Reading an antibody interface on a DUF3800 domain-containing protein

The binder covers a patch of helical surface and adjoining loops, with both charged and nonpolar side chains, on a DUF3800 domain-containing protein from Actinomycetota. All structures and binding outcomes here are computed by a model, and none is measured in an experiment.

The target sequence is: MKRLPFTDAFVDESIRGQRYLMACVLVRAHELPTLRSELAELPGPKSSRVHFNAELDGRRAQLLQNFASWPIESFVVMCRRRHGVTEFEARARCLGHIVSALQGRSVERLVIESRQDDLDDERTIRRHRRPEPRLVFEHRRGADEPLLWIADGVAWAAGAGPRWSEHLGDRLAGIVEA

The starting antibody Fv is: VH: QVQLQESGPGLVAPSQSLSITCTVSGFSLTEYRVNWVRQPPGKGLEWLGMILGFGNTGYNSALKSRLSISKDNSKSQVFLKMNSLHTDDTARYYCARLHKRRLDYWGQGTTVTVSS VL: DIVLTQSPASLSASVGETVTITCRASGNLYGSLAWYQQKQGKSPQLLVYYADNLADGVPSRFSGSGSGTQYSLKINSLQPDDFGSYYCQHGDWGTITFGGGTKLEIK

Co-folded model of the target and the binder:
């Protein structure tokens, strides 16, 4: 029996000077409850989430190695901001690429961390999304959806360089330019 | 309601292996970690290891070479195996559920005596 | 590896007294410390988690405190049922450690 297909995607960004990166983490629906339970063990007593910018390097390495032991897949889309490309335009290019990739794999649901630009994300998604295969999307607060913490870590590691992203092993399929 | 119950051999000879089963109810082994803890007579608690939701494990570093923890999610069972037993391994063995960095439910424990 | 040192190792007290048990850590726990009570012949039971939160059903005469490397469990107005052993515990990523225990005996 082949493994079940990936059905859910979780997305977060990292901004590194002129590089705008968006990480996409793919999960099988039946594995969501276990992943959420394991992720809920990670924050400290005074914290409601994991955020890689706030972590020490030893902790970051351990977190990435944990993600690498889980049944996930990820990829990163990067846009270099040159020739007057705005942050909004860079995000729209990355997100458009992600929508096309997700529909190409028949992923059913896309989850993005909620921000002030949620309406801009909606416009970008509607512009790129084909009618079939169906892809629904939603925005969630980072503290309310632990799966977004994996995307945060993958985006951070990709932006930080190969020394960091190699901790993800086979779980990071690659970094592509939009 | 959450319950855990250990079942073990009682008496085991030195140099042999110990196998204990923890049977759980009221929760899923894919959503909670289960830990093994032992207590020698008259002594304190010693953590042995845990098994996580996806089946990966963590072990007490001093005992790691002798320990193996596994589970069967469909049977709601967690298994402890310890090789190369010594008389110092005589203890009451517990399984306990981890929730947010604390062991909130414990089994009643099972006593294992290692004696020739 | 984090090491937890409890003191005292044993303590005698009378019903009605107030006692304090301490747990000292070899490194910062960031408040991730739990306390357990073990009555003679019984399994351990959770009393306190995250340093100062009482578990469900635990009487308010128990209280936890501390931060960093120093933590305490206080038991006000001891009752006969409070005698037994007490353990502190720290949990981190994938590992757990216990203190050596404190035996609380009736005087």
């Amino acid at each position: 029996m082949k493994r079940l297909p990936f059905t859910d995607a979780f997305v977060d960004e990292s901004i590194r000077g002129q590089r705008y990166l968006m990480a996409c983490v793919l999960v099988r629906a039946h594995e969501l409850p276990t992943l959420r339970s394991e992720l809920a063990e990670l924050p400290g007593p005074k914290s409601s989430r994991v955020h890689f910018n706030a972590e020490l390097d030893g902790r970051r390495a351990q977190l990435l190695q944990n993600f690498a032991s889980w049944p996930i897949e990820s990829f990163v889309v990067m846009c270099r901001r040159r020739h007057g490309v705005t942050e909004f335009e860079a995000r729209a290019r990355c997100l458009g690429h992600i929508v096309s990739a997700l529909q190409g794999r028949s992923v059913e649901r896309l989850v993005i961390e909620s921000r002030q630009d949620d309406l801009d994300d909606e416009r970008t998604i509607r512009r790129h999304r084909r009618p079939e295969p169906r892809l629904v999307f939603e925005h969630r607060r980072g503290a309310d959806e632990p799966l977004l913490w994996i995307a945060d870590g993958v985006a951070w590691a990709a932006g930080a360089g190969p020394r960091w992203s190699e901790h993800l092993g086979d779980r990071l399929a690659g970094i592509v330019e939009a | 309601q959450v319950q855990l119950q250990e079942s073990g051999p009682g008496l085991v000879a030195p140099s042999q292996s110990l196998s204990i089963t923890c049977t759980v109810s009221g929760f899923s082994l894919t959503e909670y970690r289960v830990n093994w803890v032992r207590q020698p007579p008259g002594k304190g608690l010693e953590w042995l290891g845990m098994i996580l939701g996806f089946g990966n494990t963590g072990y007490n570093s001093a005992l790691k070479s002798r320990l193996s923890i596994s589970k069967d999610n469909s049977k709601s069972q967690v298994f402890l195996k310890m090789n190369s037993l010594h008389t110092d391994d005589t203890a009451r063995y517990y399984c306990a559920r981890l929730h947010k960095r604390r062991l909130d439910y414990w089994g009643q424990g099972t006593t294992v005596t290692v004696s020739s | 590896d984090i090491v937890l040192t409890q003191s005292p190792a044993s303590l005698s007290a009378s019903v009605g007294e107030t006692v304090t048990i301490t747990c000292r850590a070899s490194g910062n726990l960031y408040g991730s410390l739990a306390w357990y009570q073990q009555k003679q012949g019984k399994s351990p039971q959770l009393l306190v988690y995250y340093a100062d939160n009482l578990a469900d059903g635990v009487p308010s005469r128990f209280s936890g405190s501390g931060s960093g490397t120093q933590y305490s469990l206080k038991i006000n107005s001891l009752q006969p049922d409070d005698f037994g052993s007490y353990y502190c515990q720290h949990g981190d990523w994938g590992t757990i450690t216990f203190g050596g225990g404190t035996k609380l005996e009736i005087k």

Binder residues are marked HC (heavy chain) or LC (light chain) and numbered sequentially along each chain, without an antibody numbering scheme. Each candidate is made from the best design so far and compared with it.

1. True or false: HC p.Phe54Met with HC p.Arg101Phe is predicted to favor binding. False; the pair strongly disfavors it. HC Phe54, in CDR-H2, lies against target Glu31, Thr34, Leu35, Trp70 and Pro71, while HC Arg101, in CDR-H3, hydrogen-bonds to the backbone of target Leu42 and Pro43. The candidate cannot be placed reliably. Losing the ring or the arginine's hydrogen-bond donors could each be responsible.

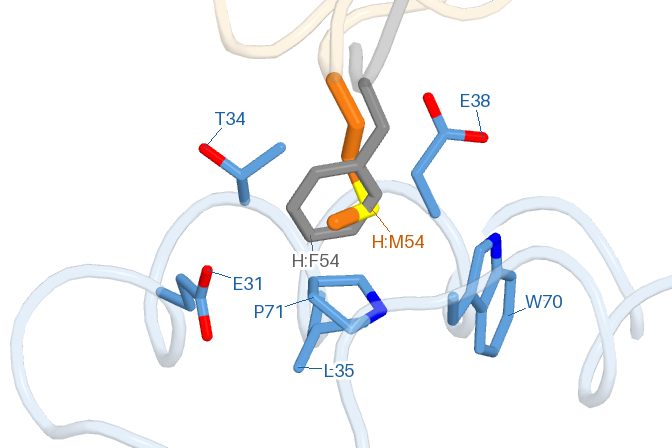
HC p.Phe54Met is shown by target Leu35, Trp70 and Pro71, with the old side chain gray, the new one orange and target residues blue. In every panel, a dashed line is a polar contact in that particular model; the text goes by what most predictions agree on, which may be fewer bonds.

2. In the model, does HC p.Phe54Tyr tighten or loosen the complex? It loosens it greatly. The ring still meets target Thr34, Leu35, Trp70 and Pro71, now also touches Glu38, and hydrogen-bonds to Glu31. The contacts alone do not explain the loss, though a hydroxyl may be costly to bury in this partly nonpolar site.

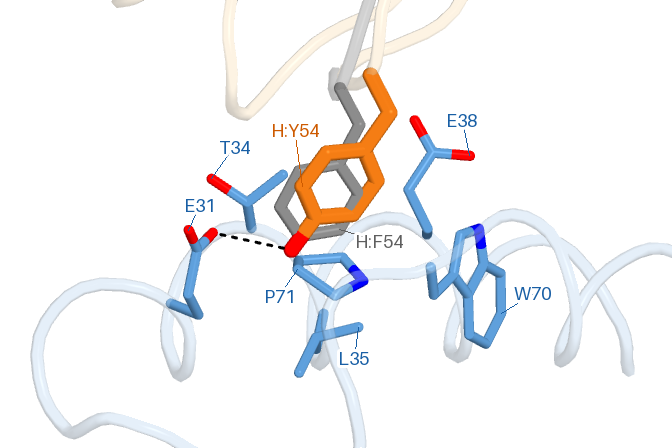
HC p.Phe54Tyr is shown with target Glu31, Leu35, Trp70 and Pro71.

3. Does HC p.Glu31Gln with LC p.Tyr50Arg leave predicted affinity intact? No, it drops. HC position 31, in CDR-H1, only grazes target Pro33 and Ser37 either way. LC Arg50, in CDR-L2, keeps the tyrosine's contact with target Pro45, which LC Tyr30 now also reaches. An aromatic ring may suit proline better, but the two substitutions cannot be judged separately.

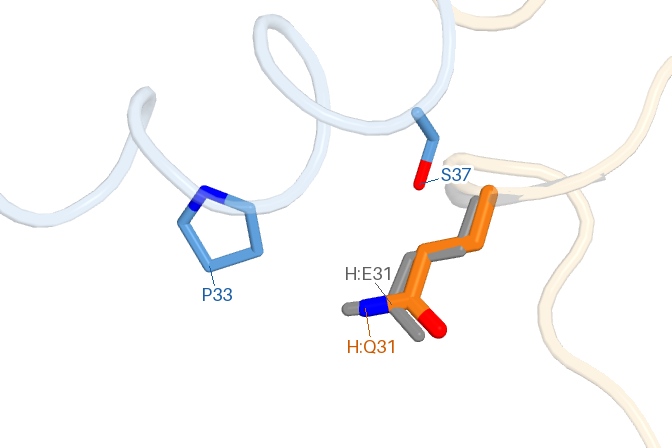
HC p.Glu31Gln is shown with target Pro33 and Ser37.

4. Would LC p.Ser32Trp with LC p.Tyr50Leu be expected to bind less well than the best design so far? Yes, much less well. LC Ser32, in CDR-L1, and LC Tyr50 both rest on target Pro45, and without them no dependable binding position emerges. Tryptophan may crowd the loop, or leucine may be a poor replacement for the ring.

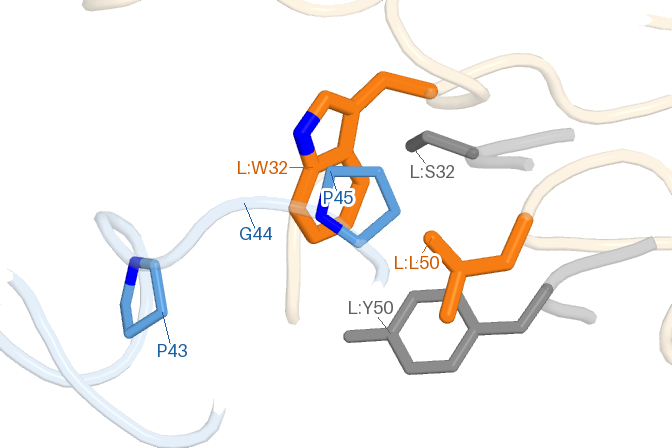
LC p.Ser32Trp and LC p.Tyr50Leu are shown with target Pro43, Gly44 and Pro45.

5. Is the LC p.Ser32Arg version a better binder in the model? No, it is far poorer. A small side chain against target Pro45 becomes long and charged, and the complex is no longer confidently modelled. This substitution stands alone, so position 32 is itself sensitive, perhaps for lack of room.

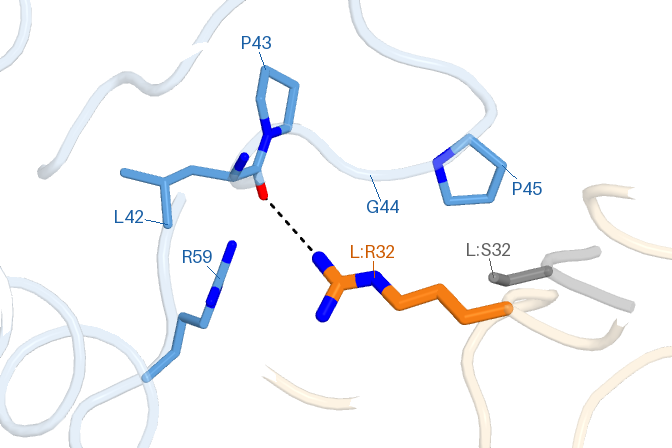
LC p.Ser32Arg is shown with target Pro43, Pro45 and Arg59.

6. True or false: LC p.Trp93Thr is predicted to favor binding. True, and it is carried forward. The CDR-L3 tryptophan touches target Leu42 and Asn66, whereas threonine touches only Leu42. HC Arg101 also gains a hydrogen bond to the backbone of target Glu41. The smaller residue may let the neighboring CDR-H3 settle more closely.

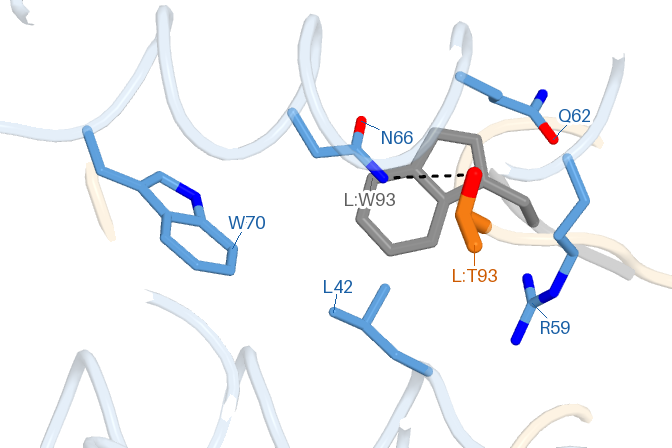
LC p.Trp93Thr is shown with target Leu42, Asn66 and Trp70.

7. Does LC p.Gly31Leu with LC p.Ser32Tyr tighten or loosen the modelled complex? It loosens it sharply. LC Gly31 skims target Pro45 and LC Ser32 sits against it; with both enlarged, the binder's placement becomes uncertain. Crowding is a plausible cause, although neither substitution is isolated.

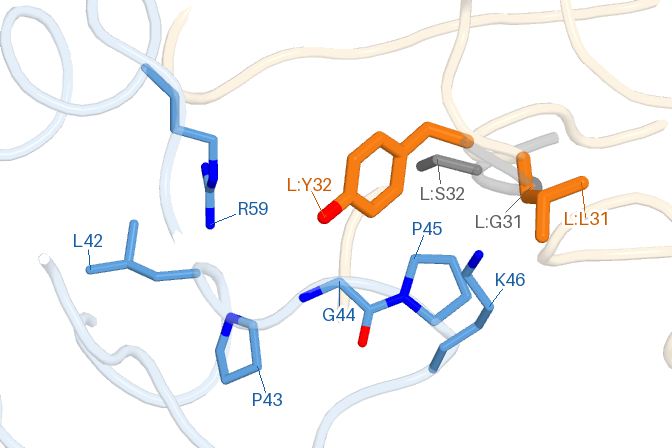
LC p.Gly31Leu and LC p.Ser32Tyr are shown with target Gly44, Pro45 and Lys46.

8. Does HC p.Arg33Asn with HC p.Leu98Pro preserve computed affinity? No, it falls steeply. HC Arg33, in CDR-H1, forms a salt bridge with target Glu38 and lies against Glu41, which HC Leu98 brushes from CDR-H3. The candidate has no trustworthy bound arrangement. Asparagine may be too small to cover this surface, or proline may distort the loop.

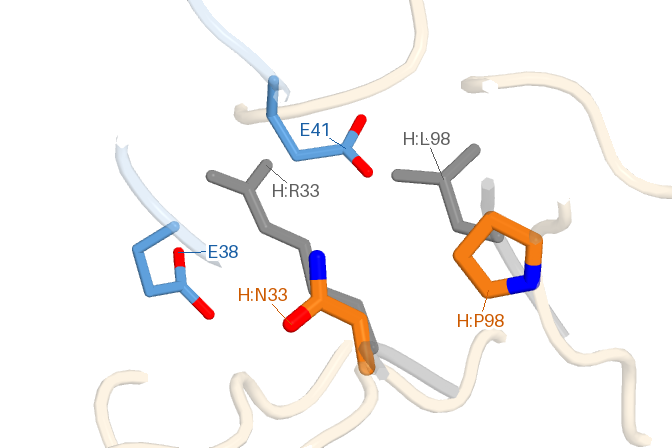
HC p.Arg33Asn and HC p.Leu98Pro are laid onto the earlier design's pose beside target Glu38 and Glu41.

9. Would HC p.Gly53Phe be predicted to bind less well? Yes, by a wide margin. HC Gly53, in CDR-H2, hydrogen-bonds through its backbone to target Glu38, and the model cannot confidently position the phenylalanine version. Glycine probably allows a close approach or a loop shape that a large side chain hinders.

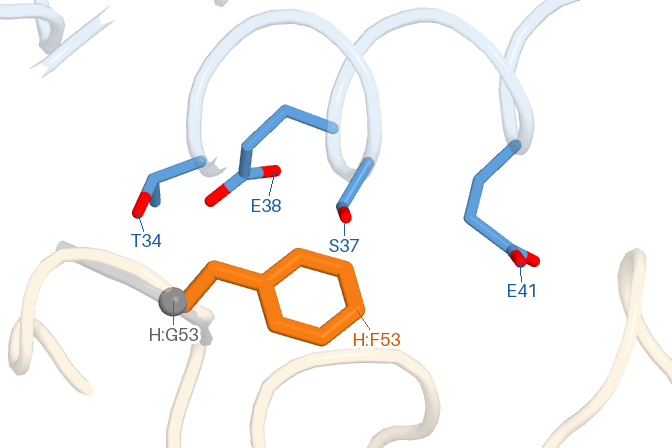
HC p.Gly53Phe is shown with target Thr34, Ser37, Glu38 and Glu41.

10. Is the HC p.Thr30Leu version a better predicted binder than the best design so far? Yes, and it takes over that place, keeping LC Thr93. Both threonine and leucine at this CDR-H1 position make a backbone hydrogen bond to target Thr34. The unchanged contact does not explain the gain.

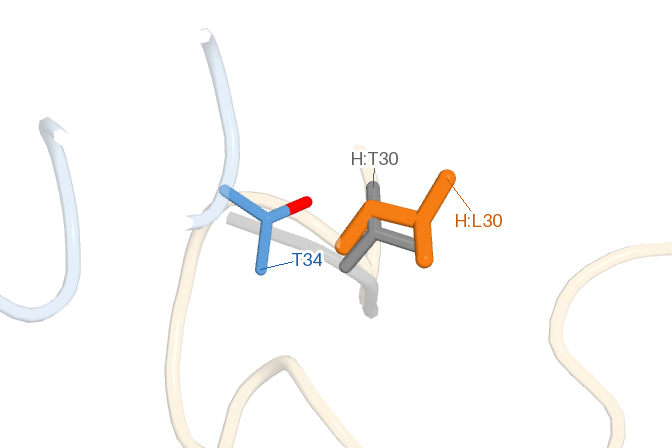
HC p.Thr30Leu is shown with target Thr34.

11. True or false: LC p.Asp92Trp would favor binding in the model. False; it heavily disfavors it. The CDR-L3 aspartate has no lasting target contact, while tryptophan lies against target Arg59. The new contact may fail to make up for added bulk or for losing a negative charge near that arginine.

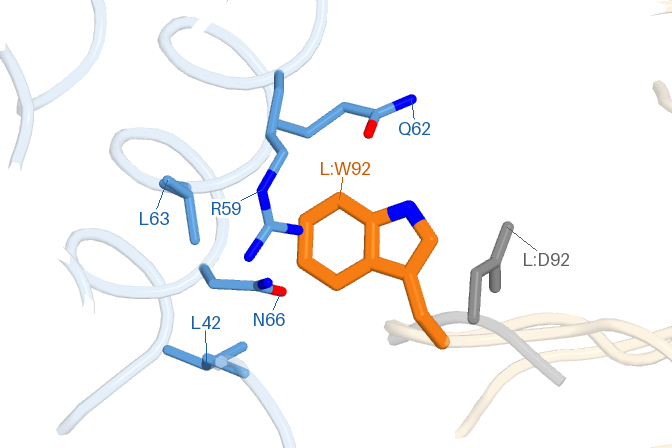
LC p.Asp92Trp is shown with target Leu42, Arg59 and Gln62.

12. Is LC p.Ser32Asn predicted to tighten or loosen the complex? It loosens it considerably. Asparagine still touches target Pro45, so no lost contact accounts for the result. Even a modest enlargement fares badly, which suggests a close fit around serine.

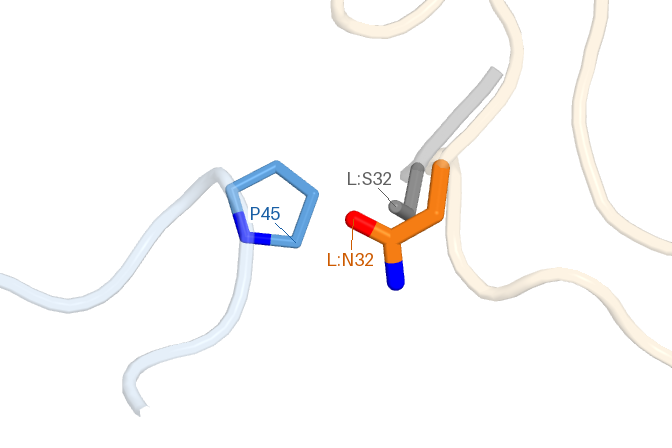
LC p.Ser32Asn is shown with target Pro45.

13. Does HC p.Asn56Asp leave modelled affinity intact? No, it drops a long way. Either residue makes only glancing contact with target Ser69 from CDR-H2, so the contacts offer little explanation. A new negative charge may be unwelcome in a loop that binds near target Glu38.

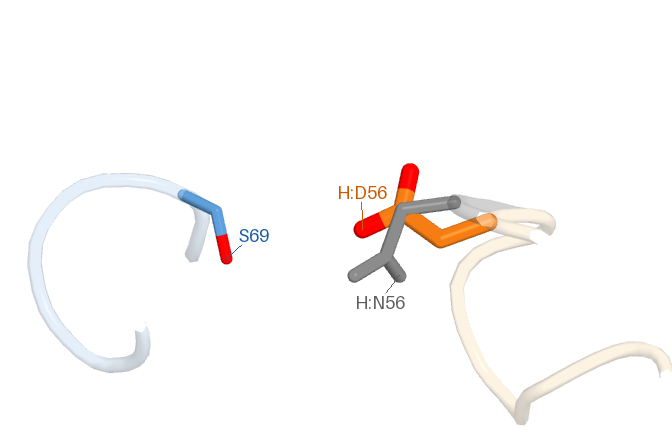
HC p.Asn56Asp is shown with target Ser69.

14. Would HC p.Lys100Pro be expected to bind less well? Yes, far less well. HC Lys100, in CDR-H3, makes a backbone hydrogen bond to target Glu41. Proline loses it and instead presses against target Ala40 and Glu41, while HC Leu98 moves closer to Glu41. Proline has no backbone NH to donate, a likely cause, though the lost positive charge may also matter.

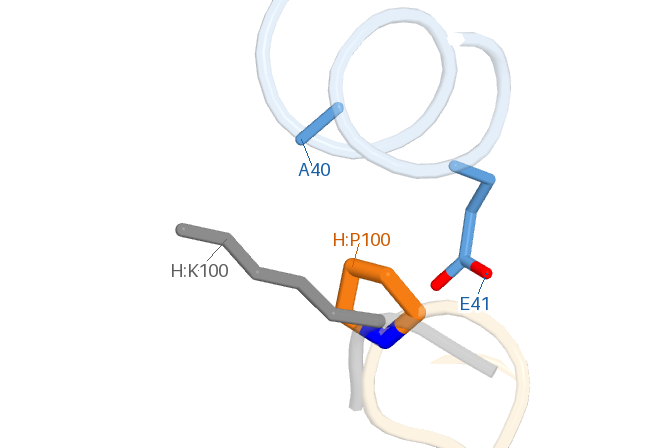
HC p.Lys100Pro is shown with target Ala40 and Glu41.

15. Does HC p.Arg33Phe with LC p.Gly31Thr make a better binder in the model? Yes, and both join the best design so far. HC Phe33 gives up the salt bridge and lies across target Ser37, Glu38 and Glu41. LC Thr31 meets target Lys46, where glycine only skimmed Pro45. HC Phe54 gains a backbone hydrogen bond to target Glu38, HC Asn56 hydrogen-bonds to target Ser69, and HC Leu98 settles on target Glu41, although HC Leu52 leaves target Glu38. A closer overall fit may outweigh the lost charge pair, but neither substitution can be credited alone.

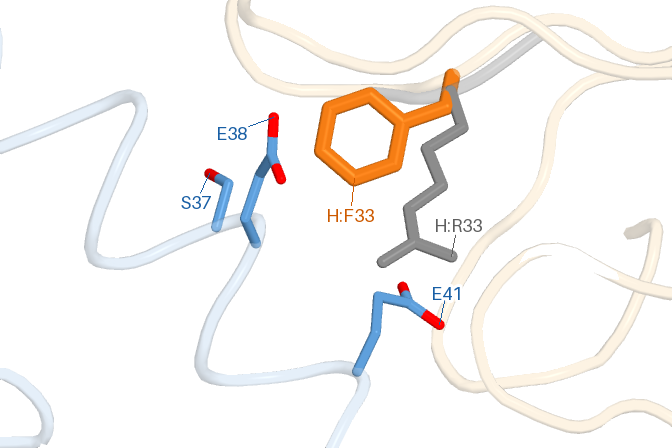
HC p.Arg33Phe is shown with target Ser37, Glu38 and Glu41.

16. True or false: HC p.Phe33Tyr with LC p.Ser32Arg is predicted to favor binding. False; the pair strongly disfavors it. These positions touch the target's Ser37 to Glu41 stretch and its Pro45, respectively, and the candidate yields no reliable complex. LC Arg32 already fares badly alone in candidate 5, so this says little about HC Tyr33.

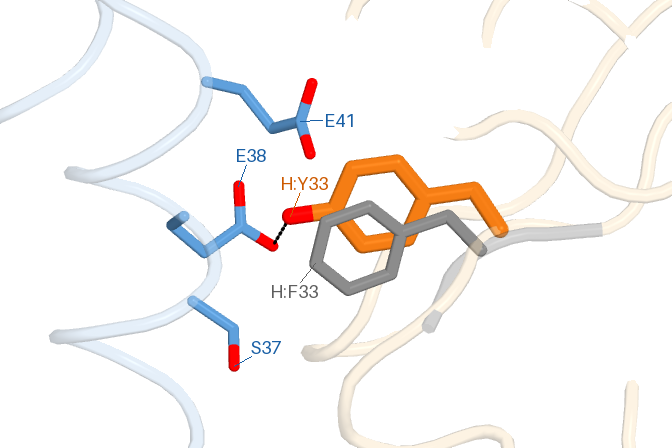
HC p.Phe33Tyr is shown with target Ser37, Glu38 and Glu41.

17. Does HC p.Gly53Leu tighten or loosen the computed complex? It loosens it. Leucine keeps the backbone hydrogen bond to target Glu38 and adds contact with target Thr34, Ser37 and Glu38, and HC Leu52 returns to Glu38. However, HC Leu30 loses its hydrogen bond to target Thr34, and HC Glu31 loses its contact with target Pro33 and its backbone hydrogen bond to Ser37. The added side chain appears to displace CDR-H1.

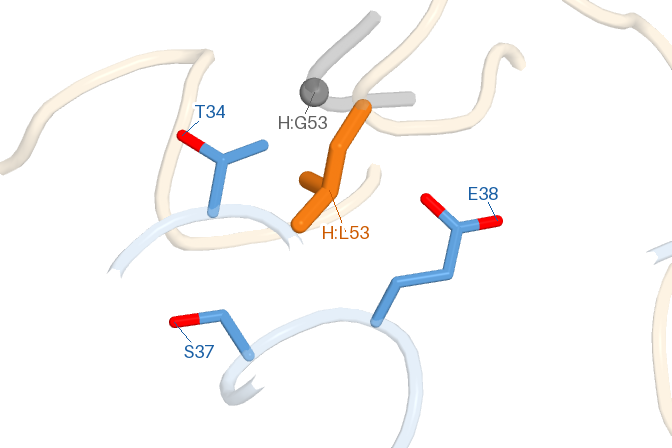
HC p.Gly53Leu is shown with target Thr34, Ser37 and Glu38.

The best design overall is candidate 15, which carries HC p.Thr30Leu, HC p.Arg33Phe, LC p.Gly31Thr and LC p.Trp93Thr. It is predicted to bind far better than the starting design, with a confidently modelled interface.

Its sequence is: VH: QVQLQESGPGLVAPSQSLSITCTVSGFSLLEYFVNWVRQPPGKGLEWLGMILGFGNTGYNSALKSRLSISKDNSKSQVFLKMNSLHTDDTARYYCARLHKRRLDYWGQGTTVTVSS VL: DIVLTQSPASLSASVGETVTITCRASGNLYTSLAWYQQKQGKSPQLLVYYADNLADGVPSRFSGSGSGTQYSLKINSLQPDDFGSYYCQHGDTGTITFGGGTKLEIK

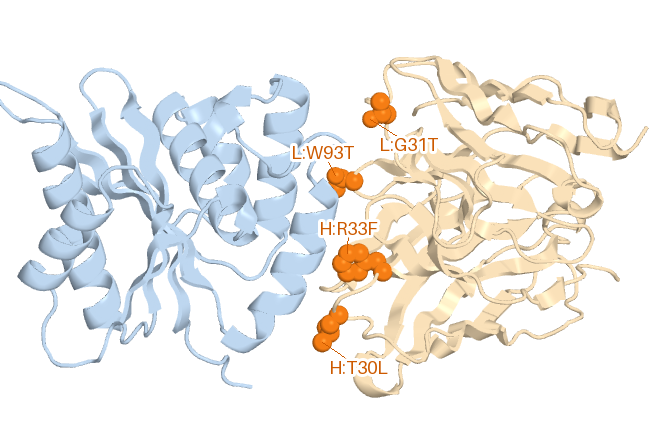
The whole final complex is shown with the target pale blue, the binder pale orange and the side chains that differ from the start as orange spheres.

What does this target want from a binder? The predictions favor backbone hydrogen bonds along the target helix from Thr34 to Glu41, made by HC positions 30, 31, 53, 54, 100 and 101. They favor glycine at HC 53, phenylalanine at HC 54 against target Leu35, Trp70 and Pro71, and neutral asparagine at HC 56. Leucine is preferred to threonine at HC 30, and threonine to tryptophan at LC 93, beside target Leu42. HC Phe33 and LC Thr31 are favored as a pair. At target Pro45, LC Ser32 should stay small. LC Tyr50 and HC Arg101 are sensible to keep, though neither is tested alone.

The predictions argue against larger residues at LC 32 or HC 53, tyrosine at HC 54, aspartate at HC 56, proline at HC 100 and tryptophan at LC 92. On this surface, added contacts often accompany weaker predicted binding, so preserving the close fit of the loops appears to matter more than adding bulk.